Minibinder design against a Bacillota ATP-cone domain-containing protein

The target is an ATP-cone domain-containing protein from Bacillota.

Target sequence: MGKVLLTKNNIEEYISKSQSKIYVDKNMILTSGAQDIIRNRGISIIYDKSREEKSEDAICSATEMITKQLIKILKEQHSITDEAQVKNICNLILQKINEKK

Starting binder sequence: SPPSLEEIIYSIFSSKSFKKTLVKVYEKLVKAGLKEEAEKFLAGIGDFLVDIFGGKDDPRYKELVEKYKKAFKSEEAFKKWAND

The predicted pose of the binder on its target:
């Protein structure tokens, strides 16, 4: 099932002038341009699920994927298995990457 | 003499398996409706590599940084880079 992309170019097809709320679920992707139009019209955006919760879960899962691969490379390609050294290298990479959130 | 931190990081980011993991992370975030977060993730990688290697004269490090910067210029470049 494909997701619906809501952009500033098509958002008018999904809202009306008398509408006070729009419900956004997991099958919808709202661009910042579309959000600006919705908010400028005085329409409240209501999410079925917290985007912050979805974002935090997905970032956590992504971090786990990267960490597991780093541990594997350090062990297999560099024979680095000391837990403190591995943790320091992983934290260095992940901390800097995550600063751009 | 053990490898320097820079050489370890160079090896990791030159690894085909690590490159594939970065693509999977990007695609996972996009599929979750988090394309902005996925693009910030790539920007973070670019900034990390510039921080580690940007002041170095070693041609290997300059080439690595350039390949990553080129791969992140567009979605098409990223997908092409992922298939290399």
């Amino acid at each position: 099932m494909g997701k619906v992309l809501l952009t500033k170019n098509n958002i008018e097809e999904y809202i009306s002038k008398s509408q006070s709320k729009i419900y956004v679920d997991k099958n919808m992707i709202l661009t910042s341009g579309a959000q600006d139009i919705i908010r400028n019209r005085g329409i409240s955006i209501i999410y079925d699920k917290s985007r912050e919760e979805k974002s935090e879960d997905a970032i956590c899962s992504a971090t786990e994927m990267i960490t597991k691969q780093l541990i594997k490379i350090l062990k297999e390609q560099h024979s680095i298995t000391d837990e403190a050294q591995v943790k320091n290298i992983c934290n260095l990479i992940l901390q800097k990457i995550n600063e751009k959130k | 003499s053990p490898p320097s931190l820079e050489e370890i990081i160079y090896s990791i980011f030159s690894s085909k398996s690590f490159k594939k993991t970065l693509v999977k992370v990007y695609e996972k975030l996009v599929k979750a409706g988090l394309k902005e977060e996925a693009e910030k993730f790539l920007a973070g990688i670019g900034d990390f590599l510039v921080d580690i290697f940007g002041g170095k004269d070693d041609p290997r490090y300059k080439e690595l940084v350039e390949k990553y910067k080129k791969a992140f210029k567009s979605e098409e470049a990223f997908k092409k880079w992922a298939n290399d």

All structures and outcomes here are computed predictions, plausible but not checked by experiment.

The first variant changes the binder by L5Y, I12A, F13H and F41L, and the modelled interface deteriorates sharply. Ala12 only grazes target Ile73, where Ile12 lies against Leu70 and Ile73. His13 loses target Ile93, Leu41 loses Ile66 and Ile97, and Tyr5 leaves Leu92. Losing so much hydrophobic contact at once probably explains the result.

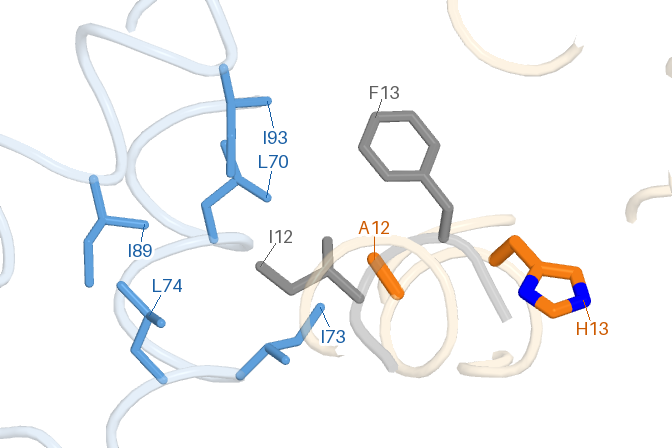
I12A and F13H near target Leu70, Ile73 and Ile93, with old side chains gray, new ones orange and target residues blue. Here and below, any dashes link polar atoms that lie close in one sampled model; only those that persist from model to model count as bonds in the text.

With F18V and L34R, the modelled interface deteriorates severely, and the model cannot place the binder with confidence. In the parent (the best design so far), Phe18 rests against target Ile66, Leu70 and Ile73, and Leu34 against Ser55. Valine may be too small for the first site, and arginine may be repelled by target Arg51 and Lys54 at the second.

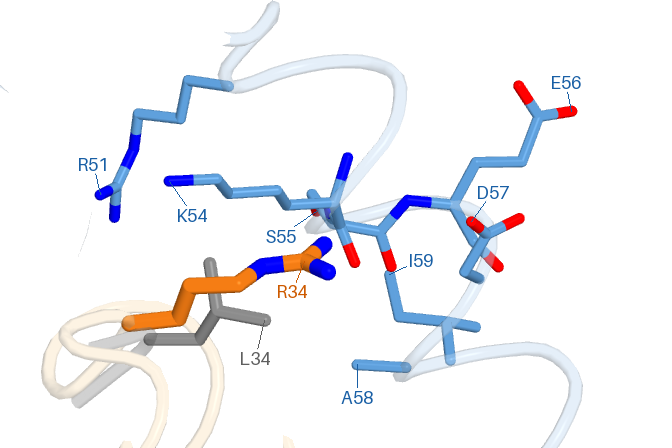
L34R near target Arg51, Lys54 and Ser55, with the variant laid onto the parent's pose.

V25A and L29Y, both in the binder's second helix, improve the modelled interface. Ala25 keeps target Ala62 and Ile66 but gives up Met65, which binder Thr21 now touches. Tyr29 extends the leucine's contact with target Ala58 to Ile59 and Ala62. The small alanines of this target helix plausibly leave room for a broad ring. This variant becomes the parent.

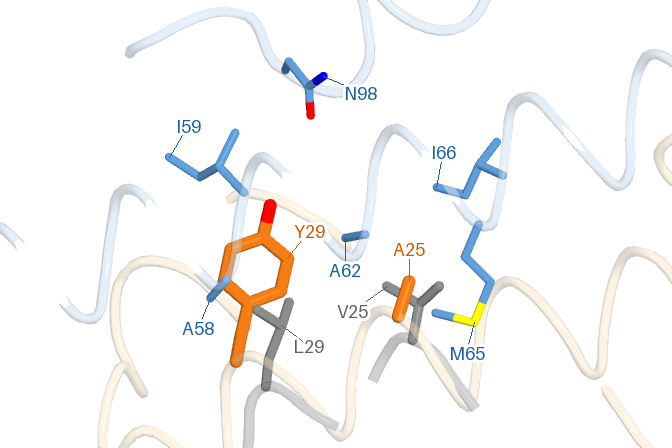
V25A and L29Y beside target Ala58, Ile59, Ala62, Met65 and Ile66.

The modelled interface deteriorates under I9L and G33A. Ile9 contacts target Ile93, whereas Leu9 merely brushes Ile89. Ala33 meets target Ser55 and Ile59 but lacks the glycine's backbone hydrogen bond to Arg51. Binder Leu5 and Ser17 also lose their partners, which suggests that the binder shifts. Both changes are dropped.

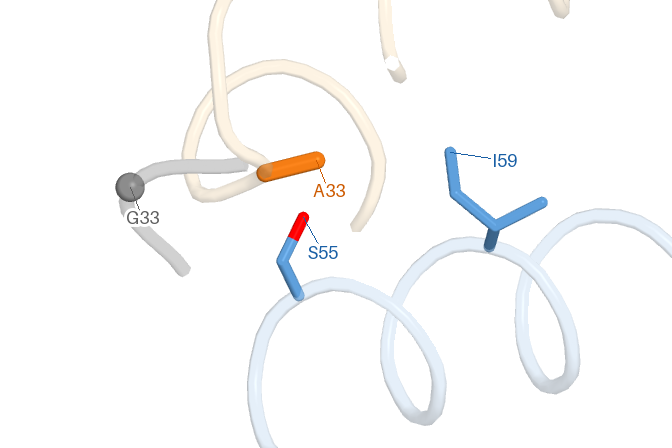
G33A beside target Ser55 and Ile59, with the parent laid onto the new pose.

L22T with D51E brings a large deterioration of the modelled interface. Thr22 loses the leucine's contact with target Ile66, while Glu51 keeps the aspartate's salt bridge to target Lys96. Threonine is the likelier cause, since it is smaller, more polar and less suited to a helix than leucine.

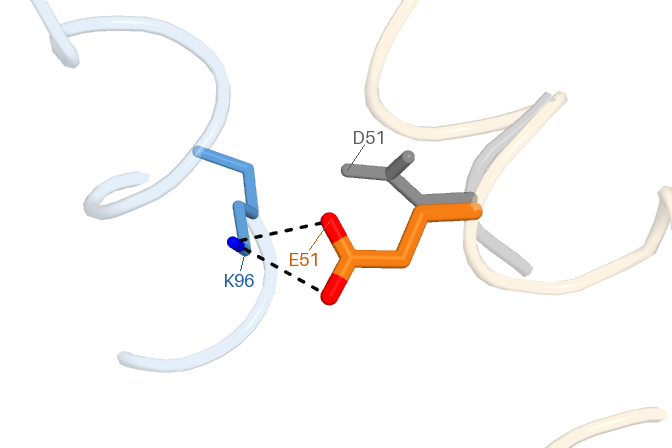
D51E and target Lys96, with the parent laid onto the new pose.

For A32K, G44N, D51E and K62R together, the modelled interface improves. Gly44 hardly reaches the target, but Asn44 lies against Ile97 and hydrogen bonds to the backbone of Ile97 and Glu99, where a target helix ends. Glu51 retains the salt bridge to target Lys96, Lys32 makes only glancing contact, and Arg62 makes no steady contact. No one change can be credited, and all four pass into the new parent.

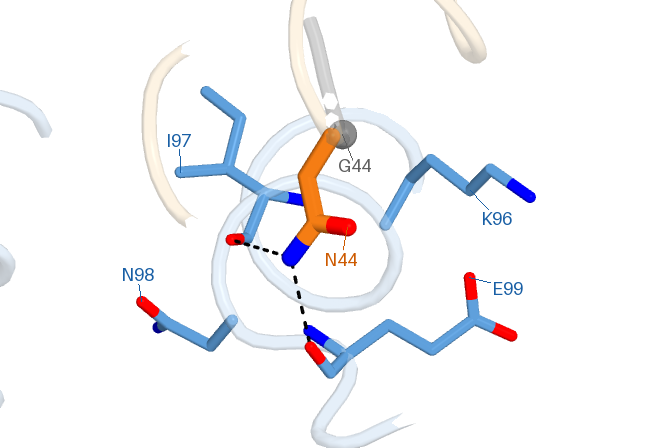
G44N beside target Lys96, Ile97, Asn98 and Glu99.

The next variant carries S11H, F18Y, T21M and E37Y, and the modelled interface deteriorates greatly. His11 touches target His78 but lacks the serine's hydrogen bonds to Gln77 and His78. Tyr37 meets target Ser55 and forfeits the salt bridge to Arg51. Tyr18 and Met21 keep their predecessors' partners, though the tyrosine's hydroxyl may sit poorly among hydrophobic side chains.

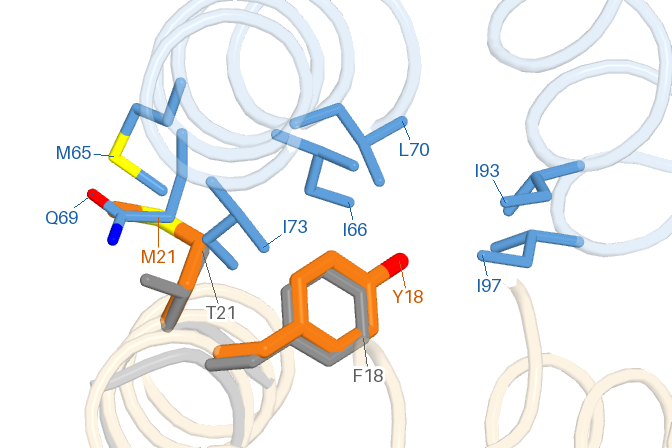
F18Y and T21M against target Met65, Ile66, Gln69, Leu70 and Ile73.

After T21V, Y29L, K32E and L34F, the modelled interface deteriorates. Val21 and Leu29 keep the same partners, and Phe34 adds target Tyr23 and Ala58. Glu32 and binder Lys31 approach the target around Ser20 to Tyr23, while binder Ser11 loses its bond to Gln77. These contacts offer no clear explanation.

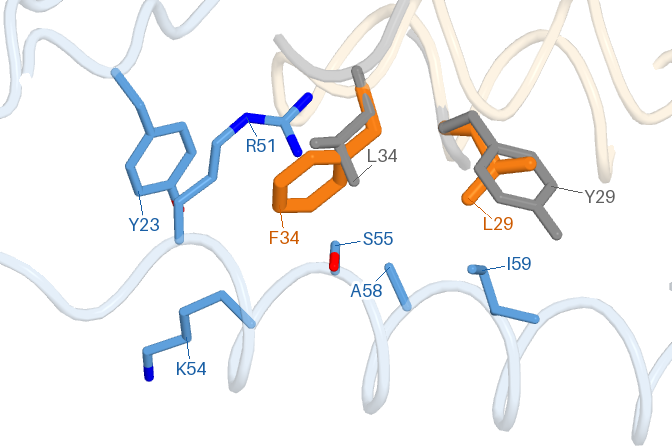
L34F and Y29L near target Tyr23, Ser55, Ala58 and Ile59, with the parent laid onto the new pose.

S17D, Y29E, K35A and E37N make the modelled interface deteriorate markedly. Asp17 loses the hydrogen bond to target Gln69, Glu29 loses Ala58 and Ile59, and Asn37 loses the salt bridge to Arg51. Ala35 gives up only a faint contact, but binder Leu34 comes away too. This end of the interface seems to loosen without its ring and charge pair.

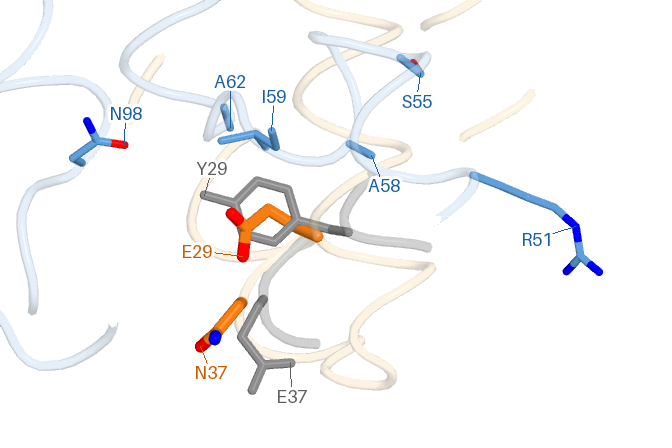
Y29E and E37N near target Arg51, Ser55, Ala58 and Ile59.

K19R and E36K leave the modelled interface essentially unchanged. Neither residue at binder position 19 engages the target, and position 36 only skims Arg51 with either charge. Both probably lie too far out to matter, and the parent stays.

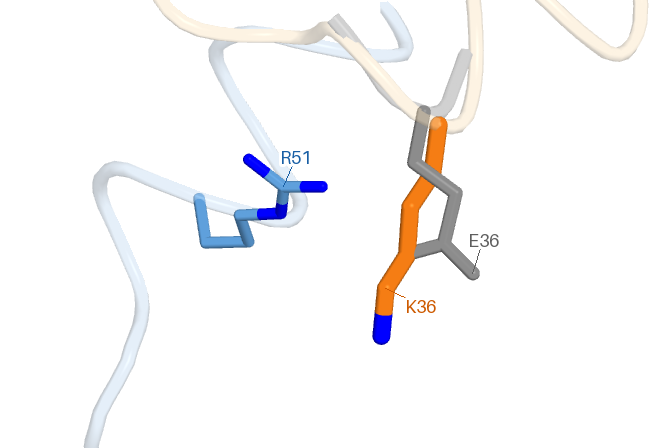
E36K near target Arg51.

With A25V and E36R, the modelled interface holds steady. Val25 regains target Met65, while binder Lys24 loses it, and Arg36 stays marginal to Arg51. Since valine is tolerated here, the earlier gain from V25A and L29Y probably owes more to the tyrosine. Neither change is kept.

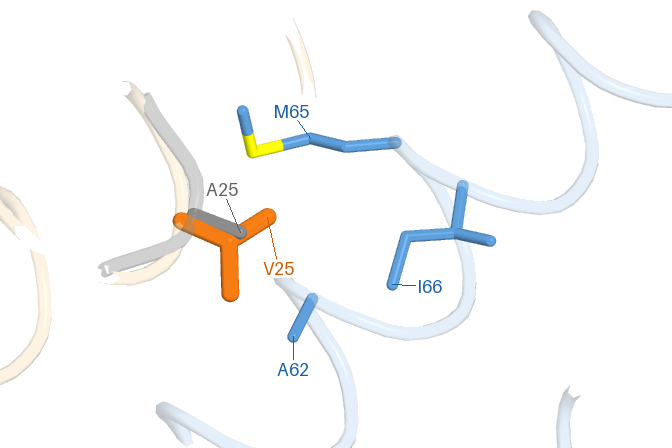
A25V against target Ala62, Met65 and Ile66, with the parent laid onto the new pose.

A variant with K32E and N44G shows no real change in the modelled interface and is set aside. Glu32 has no steady partner, and Gly44 gives up the asparagine's hydrogen bonds to the target backbone. Binder Tyr29 gains target Ala62 and a hydrogen bond to Asn98, which may compensate. Asn44 therefore looks dispensable, at least in this combination.

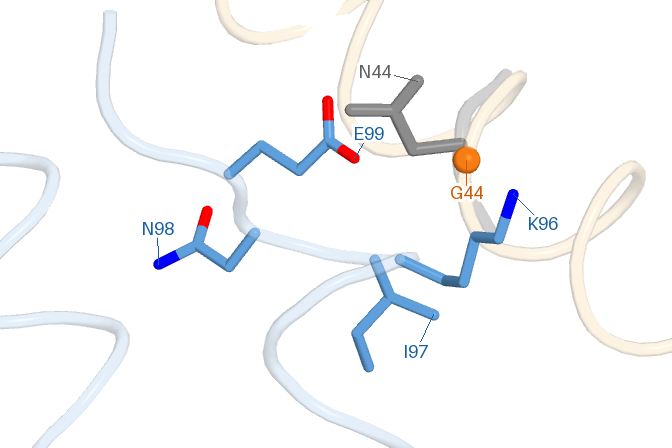
N44G beside target Lys96, Ile97, Asn98 and Glu99.

The modelled interface deteriorates steeply with L5I, K28Q, K35R and F48K. Phe48 spans target Leu92, Ile93 and Lys96, whereas Lys48 keeps only Ile93 and brings a positive charge near Lys96, a likely poor match. Gln28 loses the hydrogen bond to target Ser61. Ile5 keeps target Leu92 and adds Ile89, and Arg35 has no steady partner.

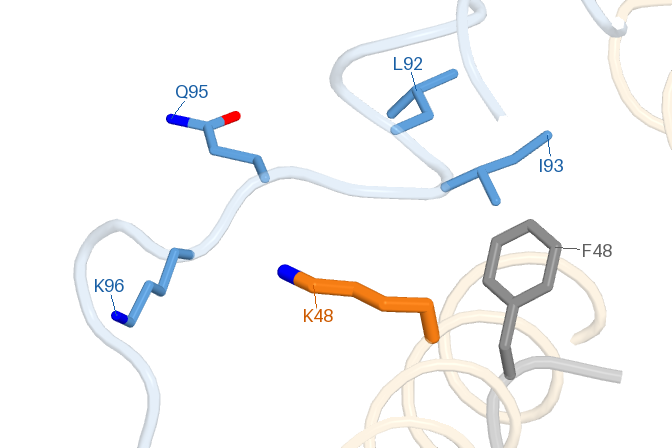
F48K near target Leu92, Ile93 and Lys96.

On introducing S17M and A25L, the modelled interface deteriorates. Met17 trades a hydrogen bond to target Gln69 for packing against Gln69, Lys72 and Ile73. Leu25 adds target Met65, but binder Thr21 loses Met65 and Ile66. Leucine may wedge the helices apart where alanine and valine fit, though the lost hydrogen bond could also be responsible.

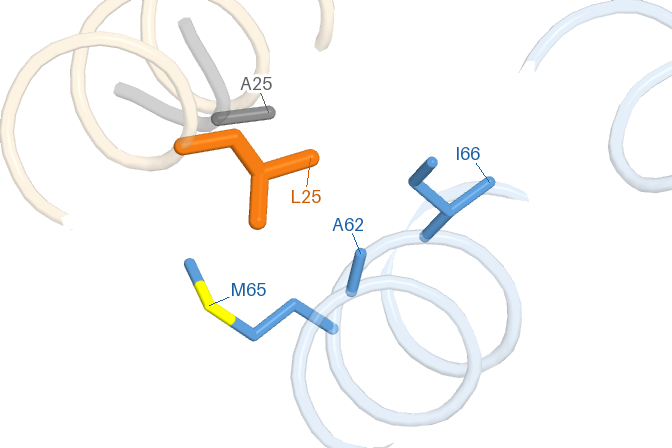
A25L against target Ala62, Met65 and Ile66.

K28F paired with N44G causes the modelled interface to deteriorate. Phe28 keeps target Ser61 and Met65 and adds Ala58, but cannot hydrogen bond to Ser61 as lysine does. Gly44 again loses the bonds to the target backbone. Because N44G was tolerated alongside K32E, phenylalanine is the likelier cause.

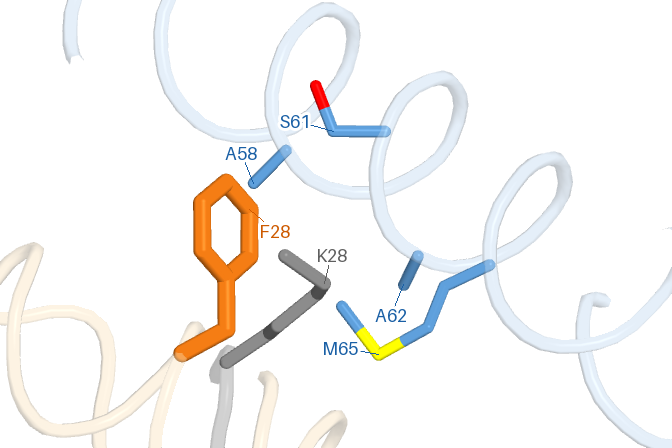
K28F beside target Ala58, Ser61 and Met65.

Combining T21V, E37D, N44E and F48Y, the next variant sees the modelled interface deteriorate substantially. Val21 keeps its partners, and Asp37 keeps the salt bridge to target Arg51 and adds a hydrogen bond to Ser55. Glu44 leaves target Ile97 for Lys100, and Tyr48 loses Leu92. An acid may be unwelcome beside the exposed carbonyl oxygens at the target helix's end, but its effect is not isolated.

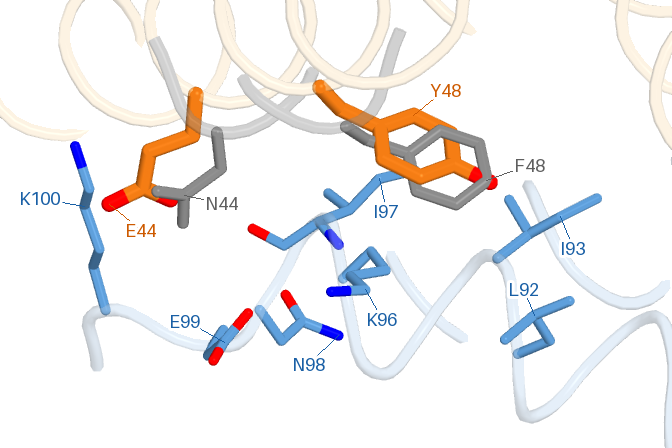
N44E and F48Y near target Leu92, Ile93, Lys96, Ile97 and Lys100.

With L22E, K28H, F41S and F48L, the modelled interface deteriorates. Glu22 loses a faint contact with target Ile66, and His28 lacks the hydrogen bond to Ser61. Ser41 loses target Ile66 and scarcely reaches Ile97, while Leu48 loses Leu92. Reduced hydrophobic cover is a plausible cause, although the decline is milder than in other variants that alter positions 22, 41 or 48.

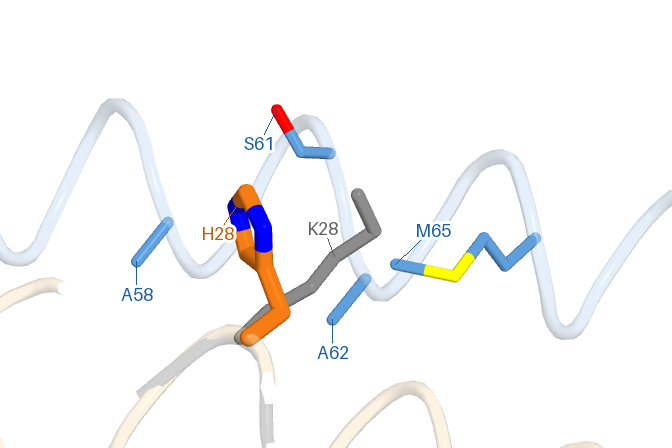
K28H beside target Ala58, Ser61 and Met65, with the parent laid onto the new pose.

The best design overall carries V25A, L29Y, A32K, G44N, D51E and K62R. Its modelled interface is confidently predicted and greatly improved over the start.

Final binder sequence: SPPSLEEIIYSIFSSKSFKKTLVKAYEKYVKKGLKEEAEKFLANIGDFLVEIFGGKDDPRYRELVEKYKKAFKSEEAFKKWAND

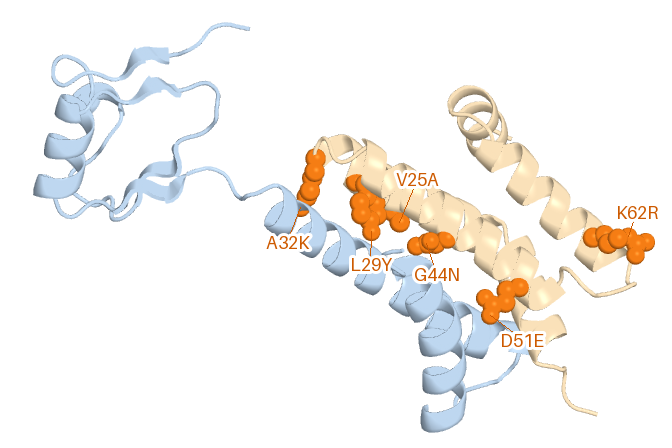
The final complex, with the target pale blue, the binder pale orange and side chains that differ from the start as orange spheres.

The predictions favor a binder that covers the target's hydrophobic helical surface with large nonpolar side chains. Binder Phe18 and Ile12 cover the patch at Ile66, Leu70 and Ile73, while Leu5, Ile8, Ile9, Phe13, Phe41, Ile45 and Phe48 line the stretch from Ile89 to Ile97. They also favor tyrosine at binder position 29 against target Ala58 and Ile59, alanine or valine at 25, and leucine at 22 and 34.

Around this core, the favored design has acids at binder positions 37 and 51 for target Arg51 and Lys96. It also has hydrogen bonds from Ser11 to target Gln77 and His78, Ser17 to Gln69, and Lys28 to Ser61. Position 44 accepts asparagine or glycine, and positions 19 and 36 appear permissive.

The predictions disfavor shrinking or charging the hydrophobic core, crowding position 25, and trading polar bonds at the rim for extra bulk. Since every variant combines changes, these preferences for single positions remain inferences.